The starting design is an 82-residue minibinder built from three helices. Its target is a HAD subfamily IIIA hydrolase from Thermotoga, possibly just one domain of that protein. The design has no reliably predicted position on the target, so none of its residues can yet be assigned a contact.

Target sequence: MKVERVERVEDIDFEGLLKEGYTCFFFDFDNTLVPWKESKLEESKRRLLIELAKKARVVVVSNGKPRKVDLPVMFIWRAGKPFSLKLWRFLKKEKIDPKRCVMIGDQIFTDVLTGKIFGFRVIKVEPISAKEFFGTKILRFFEKILEGKVR

Starting design: MEEKFEKMYERYKKQLKKAAKENGVDPEEVAKFFAKMFKLFLKTVEEEEEESDEEELEEDRRFLGEQFEKLFSIIEELIKEQ

Here is the predicted structure of the unmutated complex.
Amino acid sequence: MKVERVERVEDIDFEGLLKEGYTCFFFDFDNTLVPWKESKLEESKRRLLIELAKKARVVVVSNGKPRKVDLPVMFIWRAGKPFSLKLWRFLKKEKIDPKRCVMIGDQIFTDVLTGKIFGFRVIKVEPISAKEFFGTKILRFFEKILEGKVR
Amino acid sequence: MEEKFEKMYERYKKQLKKAAKENGVDPEEVAKFFAKMFKLFLKTVEEEEEESDEEELEEDRRFLGEQFEKLFSIIEELIKEQ
């Protein structure tokens, strides 16, 4: 299964996704919307999400501890990706169809795998900061396959 | 509930190791990755059992089982696509 990929959140064709019937957008926070462990979005990203939230459900889903963020959308902190009971309970409570959901994030383990487990369309972005996840060789092997780099 | 998932885990682990051998992937590394994922899964199961009523618990268990099955399928597919 291939993973769609763009460089930045701003490069995503949200209007096209809306026309295709997607109604709910889940964003990772660190290295997707802000540099790792920061809390302030660039104004362009902030404005983009606010405008999207007028047309669809926008939720930030983070494994991190709660932070104060100047962004008027819903946050699910300490989400427990990739096995997020909080995310699943949210989908059930709000009667959200996973087939109409998009997961946007920079990490294979937490974002792409979560999206695939839940049945979301997944769009991987490049991390904003230079920090990388490092793991065993098999973890990197699965990352390459999920990114579509292994032949 | 834990015993049921552990039986599923052992069965899936055997299948993943076999698939790894057949596809030139290190079966020990696949088993290590799957073990890490199972530990995270069990933690989610335990938290769910502590915080749910009986009707929510049954539906949550079914969903958690489906998530674990999907994890197995994703890993198996990745091994075979290599």

All structures and binding effects here come from computation rather than measurement. Each step mutates the reference, meaning the best design so far, and is compared with it. Mutated residues always belong to the binder, and the residues they contact belong to the target.

## Step 1: E59L and E77R

Two glutamates in helix 3, neither with a known contact, become leucine and arginine. Predicted affinity following E59L and E77R turns out lower. The variant also lacks a dependable placement, leaving no contacts to explain the decline, and both mutations are dropped.

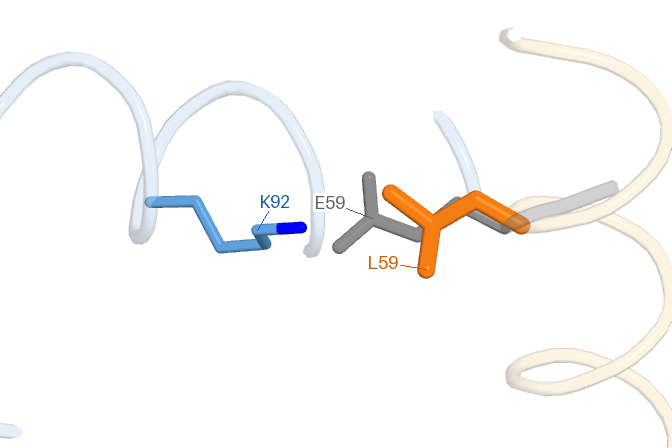
E59L near target K92, with the old binder laid onto the new pose; in close-ups the old side chain is gray, the new one orange and target residues blue. Here and below, any dashes link polar atoms that lie close in one sampled model; the discussion ignores those that don't recur across predictions.

## Step 2: L40Q and I79T

L40Q in helix 2 and I79T in helix 3 make two hydrophobic residues polar, again without known contacts. The variant's modelled grip on the target loosens, and its position stays uncertain. Losing nonpolar surface may hurt either folding or binding, but neither mutation is kept or can be blamed individually.

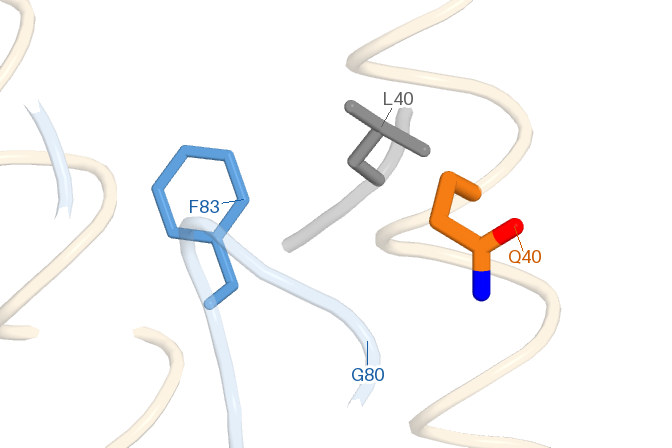
L40Q beside target G80 and F83.

## Step 3: K36L

K36 in helix 2, which has no assignable partner, gives up its positive charge. As a variant of the reference, K36L is a weaker predicted binder. It finds no clear docking position, so the cause is unknown and the starting design remains the reference.

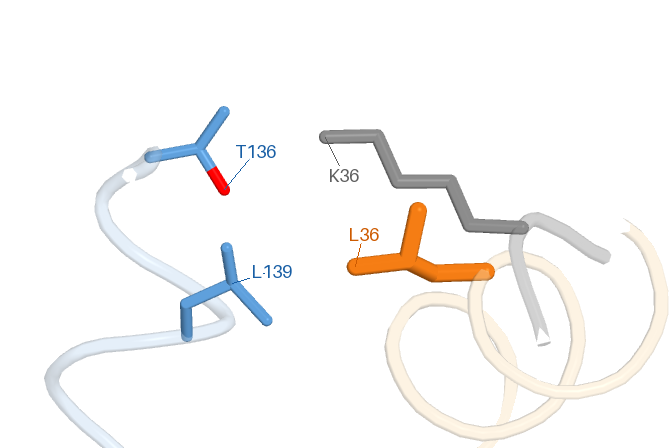
K36L with target T136 and L139.

## Step 4: I79V and E81D

I79V and E81D each remove one carbon from a helix 3 residue with no established contact. Computed affinity turns out about the same. The model does now place V79 against target F142, with D81 grazing target M1, but these contacts bring no evident advantage and the pair is set aside.

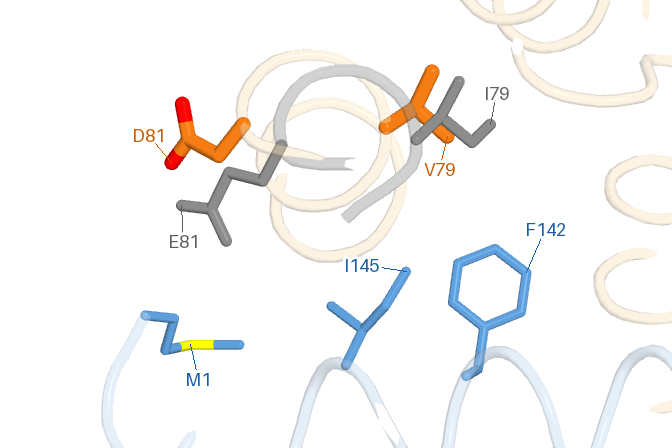
E81D and I79V with target M1, F142 and I145.

## Step 5: Q67M

Q67, a polar residue midway along helix 3, has no defined partner in the reference. The predicted grip of the Q67M variant tightens.

M67 nestles against target F83, I117 and F118. Methionine is about as long as glutamine, but its flexible, nonpolar side chain can fit among aromatic rings without burying an amide that needs hydrogen bonds. That probably explains the gain, which belongs to this mutation alone. The variant becomes the reference.

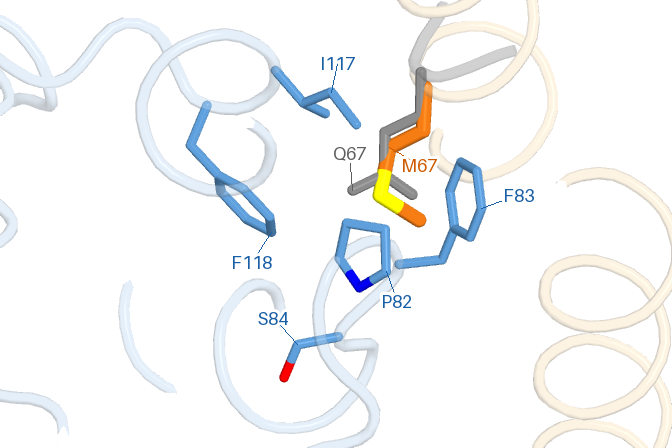
Q67M among target P82, F83, S84, I117 and F118.

## Step 6: F63V and L78A

Two hydrophobic residues in helix 3 shrink. F63 rests on target W88 and F118, while L78 touches target M1, F142, I145 and L146. The F63V, L78A variant is predicted to be a much stronger binder.

V63 lies against target L85 and W88, and A78 keeps only I145. Elsewhere, binder M37 gains target P82 and F83, and binder L64 gains F83 too. Binder L40 loses its packing on F83, and hydrogen bonds disappear from binder T44 to the F83 backbone and from binder S52 to target R89. Smaller side chains may let the helices settle more comfortably around F83, although the two contributions cannot be separated. Both mutations join the reference.

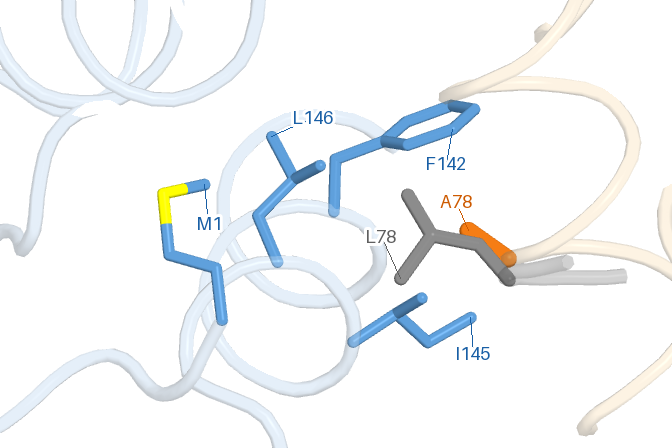
L78A with target M1, F142, I145 and L146.

## Step 7: F33M and M67V

F33 in helix 2 contacts target F109 and F142, and M67 now spans target F83, S84, W88, I117 and F118. Predicted affinity following F33M and M67V turns out far lower.

The binder loses its well-defined position. Short, branched valine probably cannot fill the space that methionine occupies, but the loss of the ring at 33 could also contribute. The reference is unchanged.

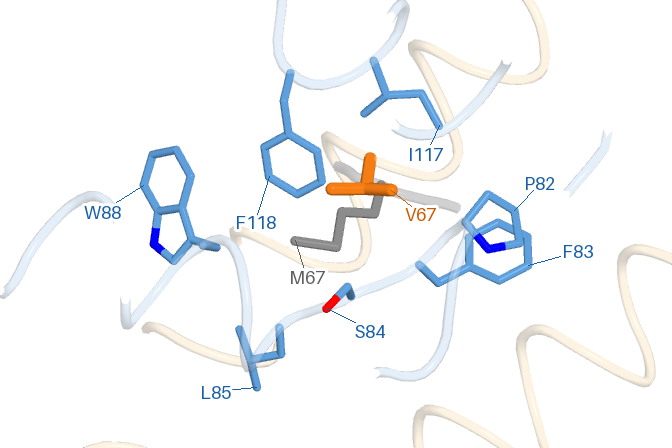
M67V with target P82, F83, S84, L85, W88, I117 and F118.

## Step 8: E48P, E56Y, F68N and I75F

In helix 2, E48 leans on target L85. In helix 3, E56 forms a salt bridge with target R89, F68 meets target F83, and I75 brushes target F142. With all four replaced, the modelled grip loosens sharply.

No reliable placement survives, and the set is rejected. Proline can disrupt a helix, tyrosine cannot form the salt bridge, asparagine removes an aromatic contact, and phenylalanine adds bulk. Any of these could be responsible.

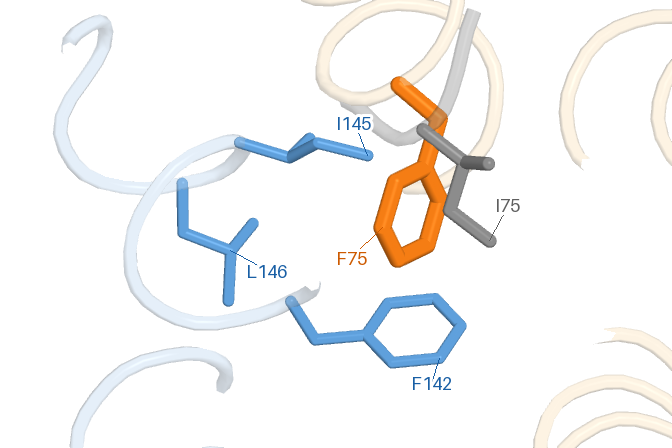
I75F near target F142, I145 and L146.

## Step 9: L64N and A78F

In helix 3, L64 packs against target F83 and L85, and A78 against target I145. The L64N, A78F variant is a weaker binder in the prediction.

N64 only skims the leucine's partners, whereas F78 reaches target F141, F142 and I145. The binder shifts: its L40 gains target F83 and its E48 hydrogen-bonds to the L85 backbone, but M37 loses target P82, M67 loses W88 and F68 loses F83. The large ring may gain local contacts at the expense of the overall fit, though the asparagine could share the blame. Neither is retained.

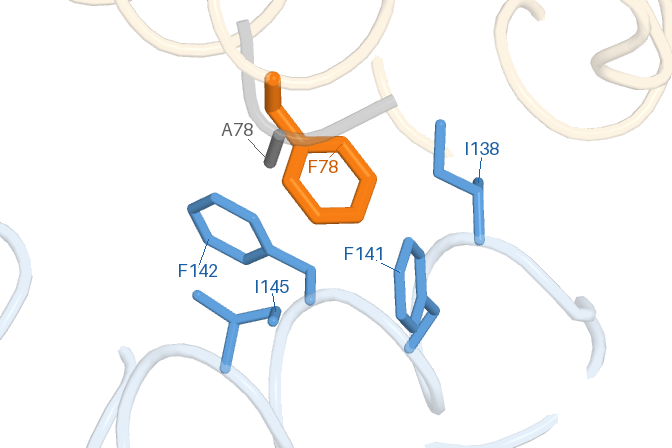
A78F with target I138, F141, F142 and I145.

## Step 10: E48F and I75K

E48, beside target L85, becomes aromatic, and I75, at the edge of target F142, becomes positively charged. Computed affinity turns out much lower, and the variant has no trustworthy position.

Lysine is a poor chemical match for the greasy surface around F142, and phenylalanine removes an acid from the neighborhood of target R89. Either could contribute, and both are discarded.

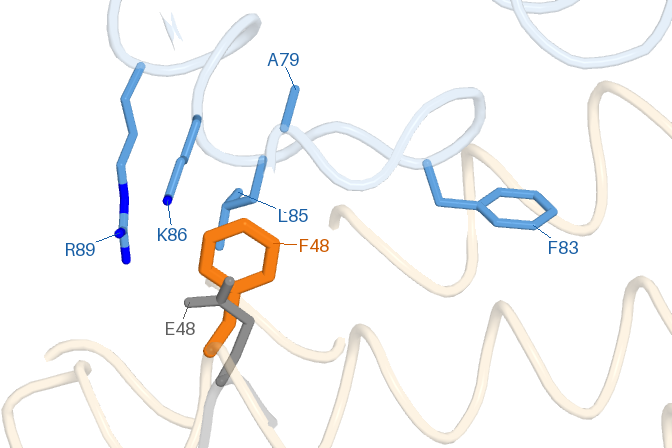
E48F with target A79, F83, L85, K86 and R89.

## Step 11: L40I, F41M, E59R and E81L

In helix 2, L40 grazes target F83 and F41 packs against it. In helix 3, E59 lightly touches target W88 and K92, while E81 has no lasting partner. The variant's predicted grip neither tightens nor loosens appreciably.

I40 and M41 both contact F83, and L81 remains unengaged. R59 lies on W88 but brings a positive charge close to target R89. Binder M37 also loses target P82, and M67 loses S84. Gains and losses may cancel, and the reference stands.

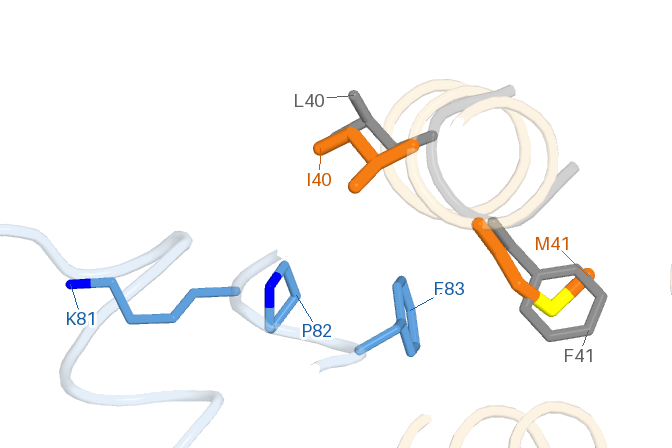
L40I and F41M with target K81, P82 and F83.

## Step 12: L64Q

L64, in contact with target F83 and L85, is now changed alone. L64Q is predicted to be about as effective a binder as the reference.

Q64 keeps L85 but not F83. Meanwhile binder F33 gains target I138, L40 gains F83 and M67 gains L85, which may compensate. Position 64 thus appears to tolerate a polar residue of this length, although leucine stays.

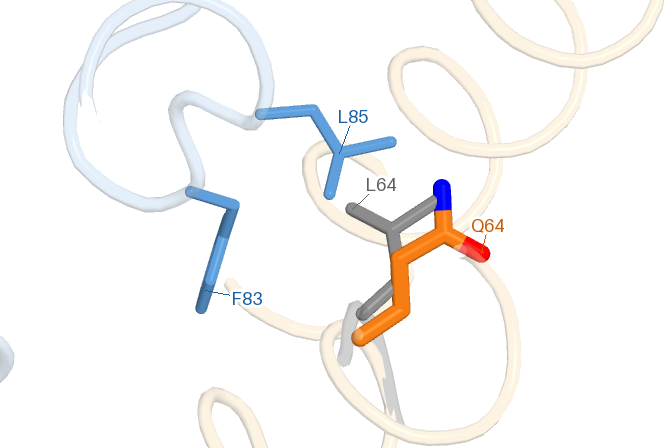
L64Q with target F83 and L85.

## Step 13: L40G, L64V, K70P and A78P

L40 brushes target F83, L64 meets F83 and L85, K70 rests on target I117, and A78 touches target I145. Modelled affinity following the four mutations turns out far lower.

The binder no longer docks convincingly. Proline lacks the backbone NH that a helix uses for hydrogen bonding, so two prolines in helix 3 and a flexible glycine in helix 2 plausibly damage the fold. No single cause is isolated, and none of the four is kept.

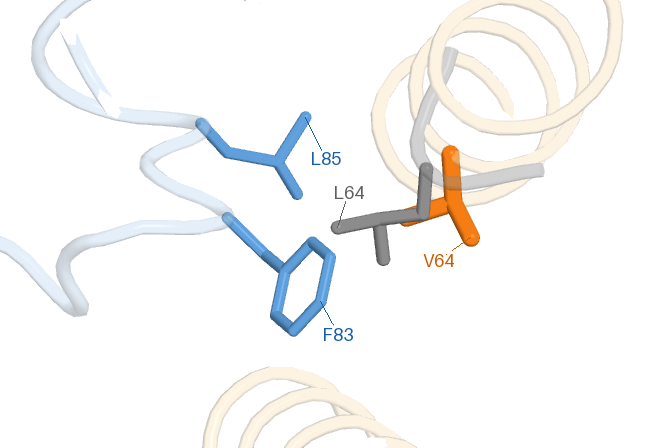
L64V with target F83 and L85, the variant laid onto the earlier design's pose.

## Step 14: F68Y

F68 in helix 3, which sits against target F83, gains a hydroxyl group. The computed grip of the F68Y variant is essentially unchanged. Y68 makes the same contact, suggesting that the ring does the work and the hydroxyl adds little. The reference keeps phenylalanine.

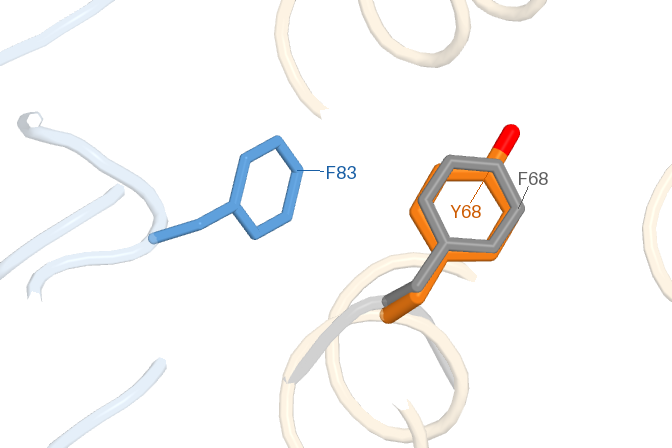
F68Y beside target F83.

## Step 15: E29D

E29 in helix 2 makes only glancing contact with target I138. As a variant of the reference, E29D is a much weaker predicted binder.

D29 nonetheless packs on I138, and binder A19 and N23 both gain target F141, so the contacts do not explain the loss. Aspartate is generally less favorable in helices than glutamate, but its effect here is uncertain. E29 stays.

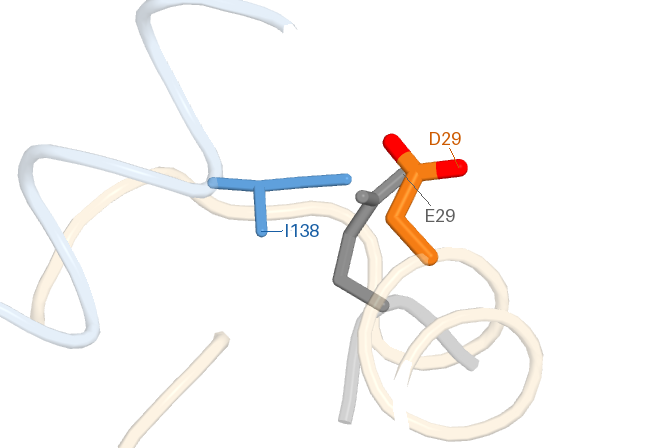
E29D beside target I138.

## Step 16: F33L and E48D

Both mutations lie in helix 2, where F33 contacts target F109 and F142, and E48 contacts target L85. Predicted affinity following F33L and E48D turns out higher.

L33 keeps F142, while D48 keeps L85 and adds a salt bridge to target R89. Binder I74 and E81 gain target M1, the latter through a hydrogen bond to its backbone, while L64 loses target F83 and M67 loses S84. The shorter acid may be better placed for R89, though the leucine could also help. Both enter the reference.

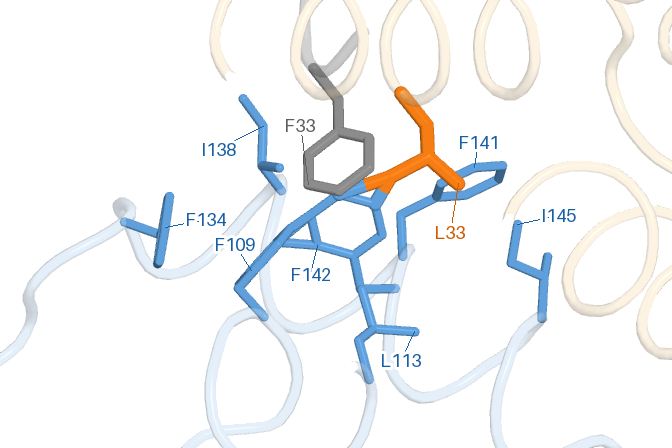
F33L among target F109, L113, F134, I138, F141, F142 and I145.

## Step 17: M1D, L40R, T44V and Q82H

The binder's M1 has no steady partner. In helix 2, L40 now rests on target P82 and T44 on target F83, while the terminal Q82 grazes target K144, I145 and K149. The variant's modelled grip tightens.

D1 stays free. R40 lightly touches target N63, K81, F83 and T110, V44 skims target G80 and F83, and H82 packs against target F141. Binder M37 loses target L113, and I74 loses target M1. Arginine may suit the partly polar edge of the site, and histidine offers F141 a ring, but credit cannot be divided. All four are carried forward.

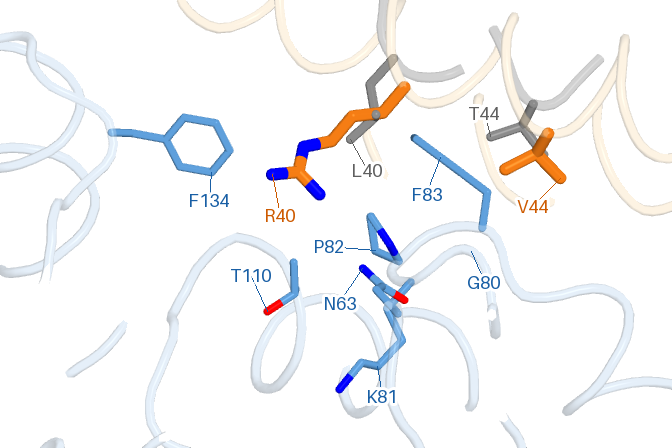
L40R and T44V with target N63, G80, K81, P82, F83, T110 and F134.

## Step 18: K36L

The mutation from step 3 returns, with K36 now lying against target F134. The variant is predicted to bind about as well as the reference.

L36 contacts target L139 instead, apparently trading one nonpolar contact for another, and lysine is retained. The contrast with step 3 shows that a mutation's predicted effect can depend on the design around it.

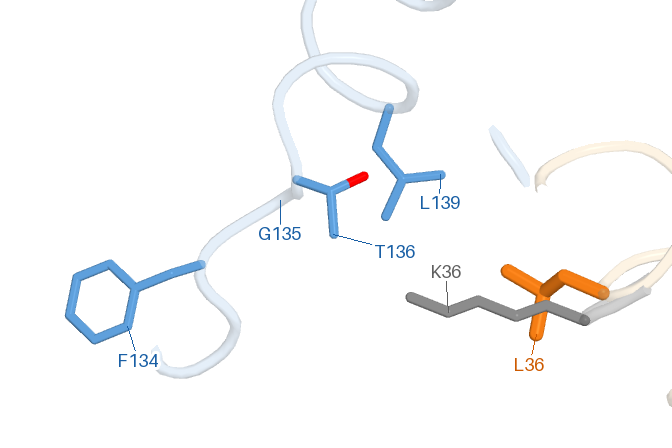
K36L with target F134, G135, T136 and L139.

## Step 19: F41I

F41 in helix 2 presses against target F83. Computed affinity following F41I turns out lower.

I41 still reaches F83, and binder V44 gains target L85 and A78 gains L146, but M37 loses target P82. Branched isoleucine probably fits against F83 less well than a flat ring does. F41 stays.

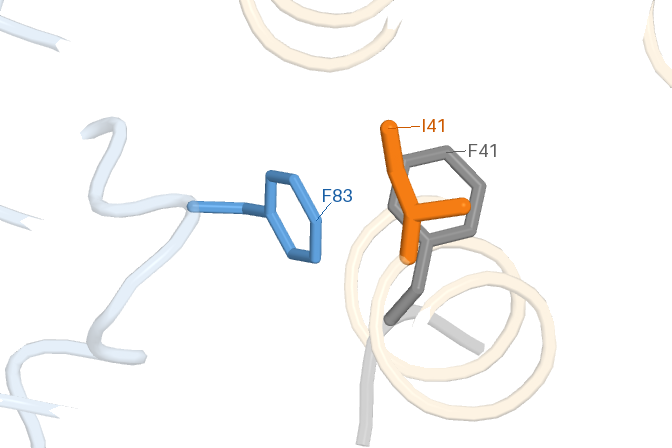
F41I beside target F83.

## The final design

The best design is the reference from step 17, carrying M1D, F33L, L40R, T44V, E48D, F63V, Q67M, L78A and Q82H. It has a confidently modelled interface and is predicted to bind far better than the start.

Final design: DEEKFEKMYERYKKQLKKAAKENGVDPEEVAKLFAKMFKRFLKVVEEDEEESDEEELEEDRRVLGEMFEKLFSIIEEAIKEH

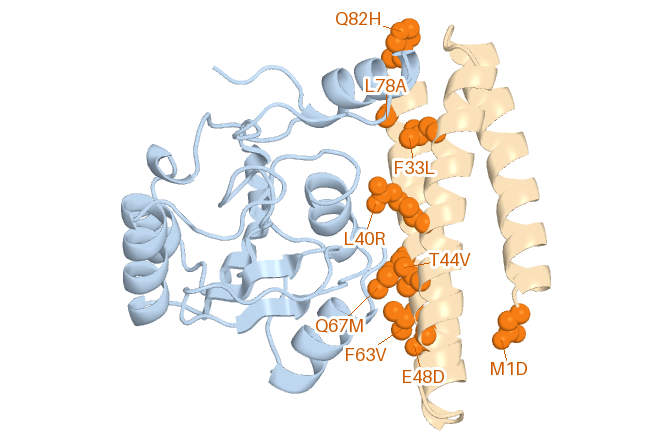
The final complex, with the target pale blue, the binder pale orange and side chains that differ from the start as orange spheres.

## What the target wants

The predictions favor two helices presenting nonpolar side chains to a largely hydrophobic site. Target F83 is surrounded by binder M37, F41, M67, F68 and L71. The best-supported choices are methionine at 67, which also reaches target W88, I117 and F118, and phenylalanine over isoleucine at 41. Position 68 accepts either phenylalanine or tyrosine, and 64 tolerates glutamine.

A second patch centers on target F142, met by binder V30, L33, I75, A78 and I79, with V25 and H82 on neighboring F141. Small residues at 63 and 78 are favored as a pair. At the charged rim, the model favors acids: binder D48 and D60 pair with target R89, and E59 with K92.

The predictions argue against aspartate at 29 and, less conclusively because other mutations accompany them, against prolines within the helices, valine at 67, lysine at 75 and phenylalanine at 48 or 78. Throughout, they favor side chains that fit the whole interface over those that simply add contacts.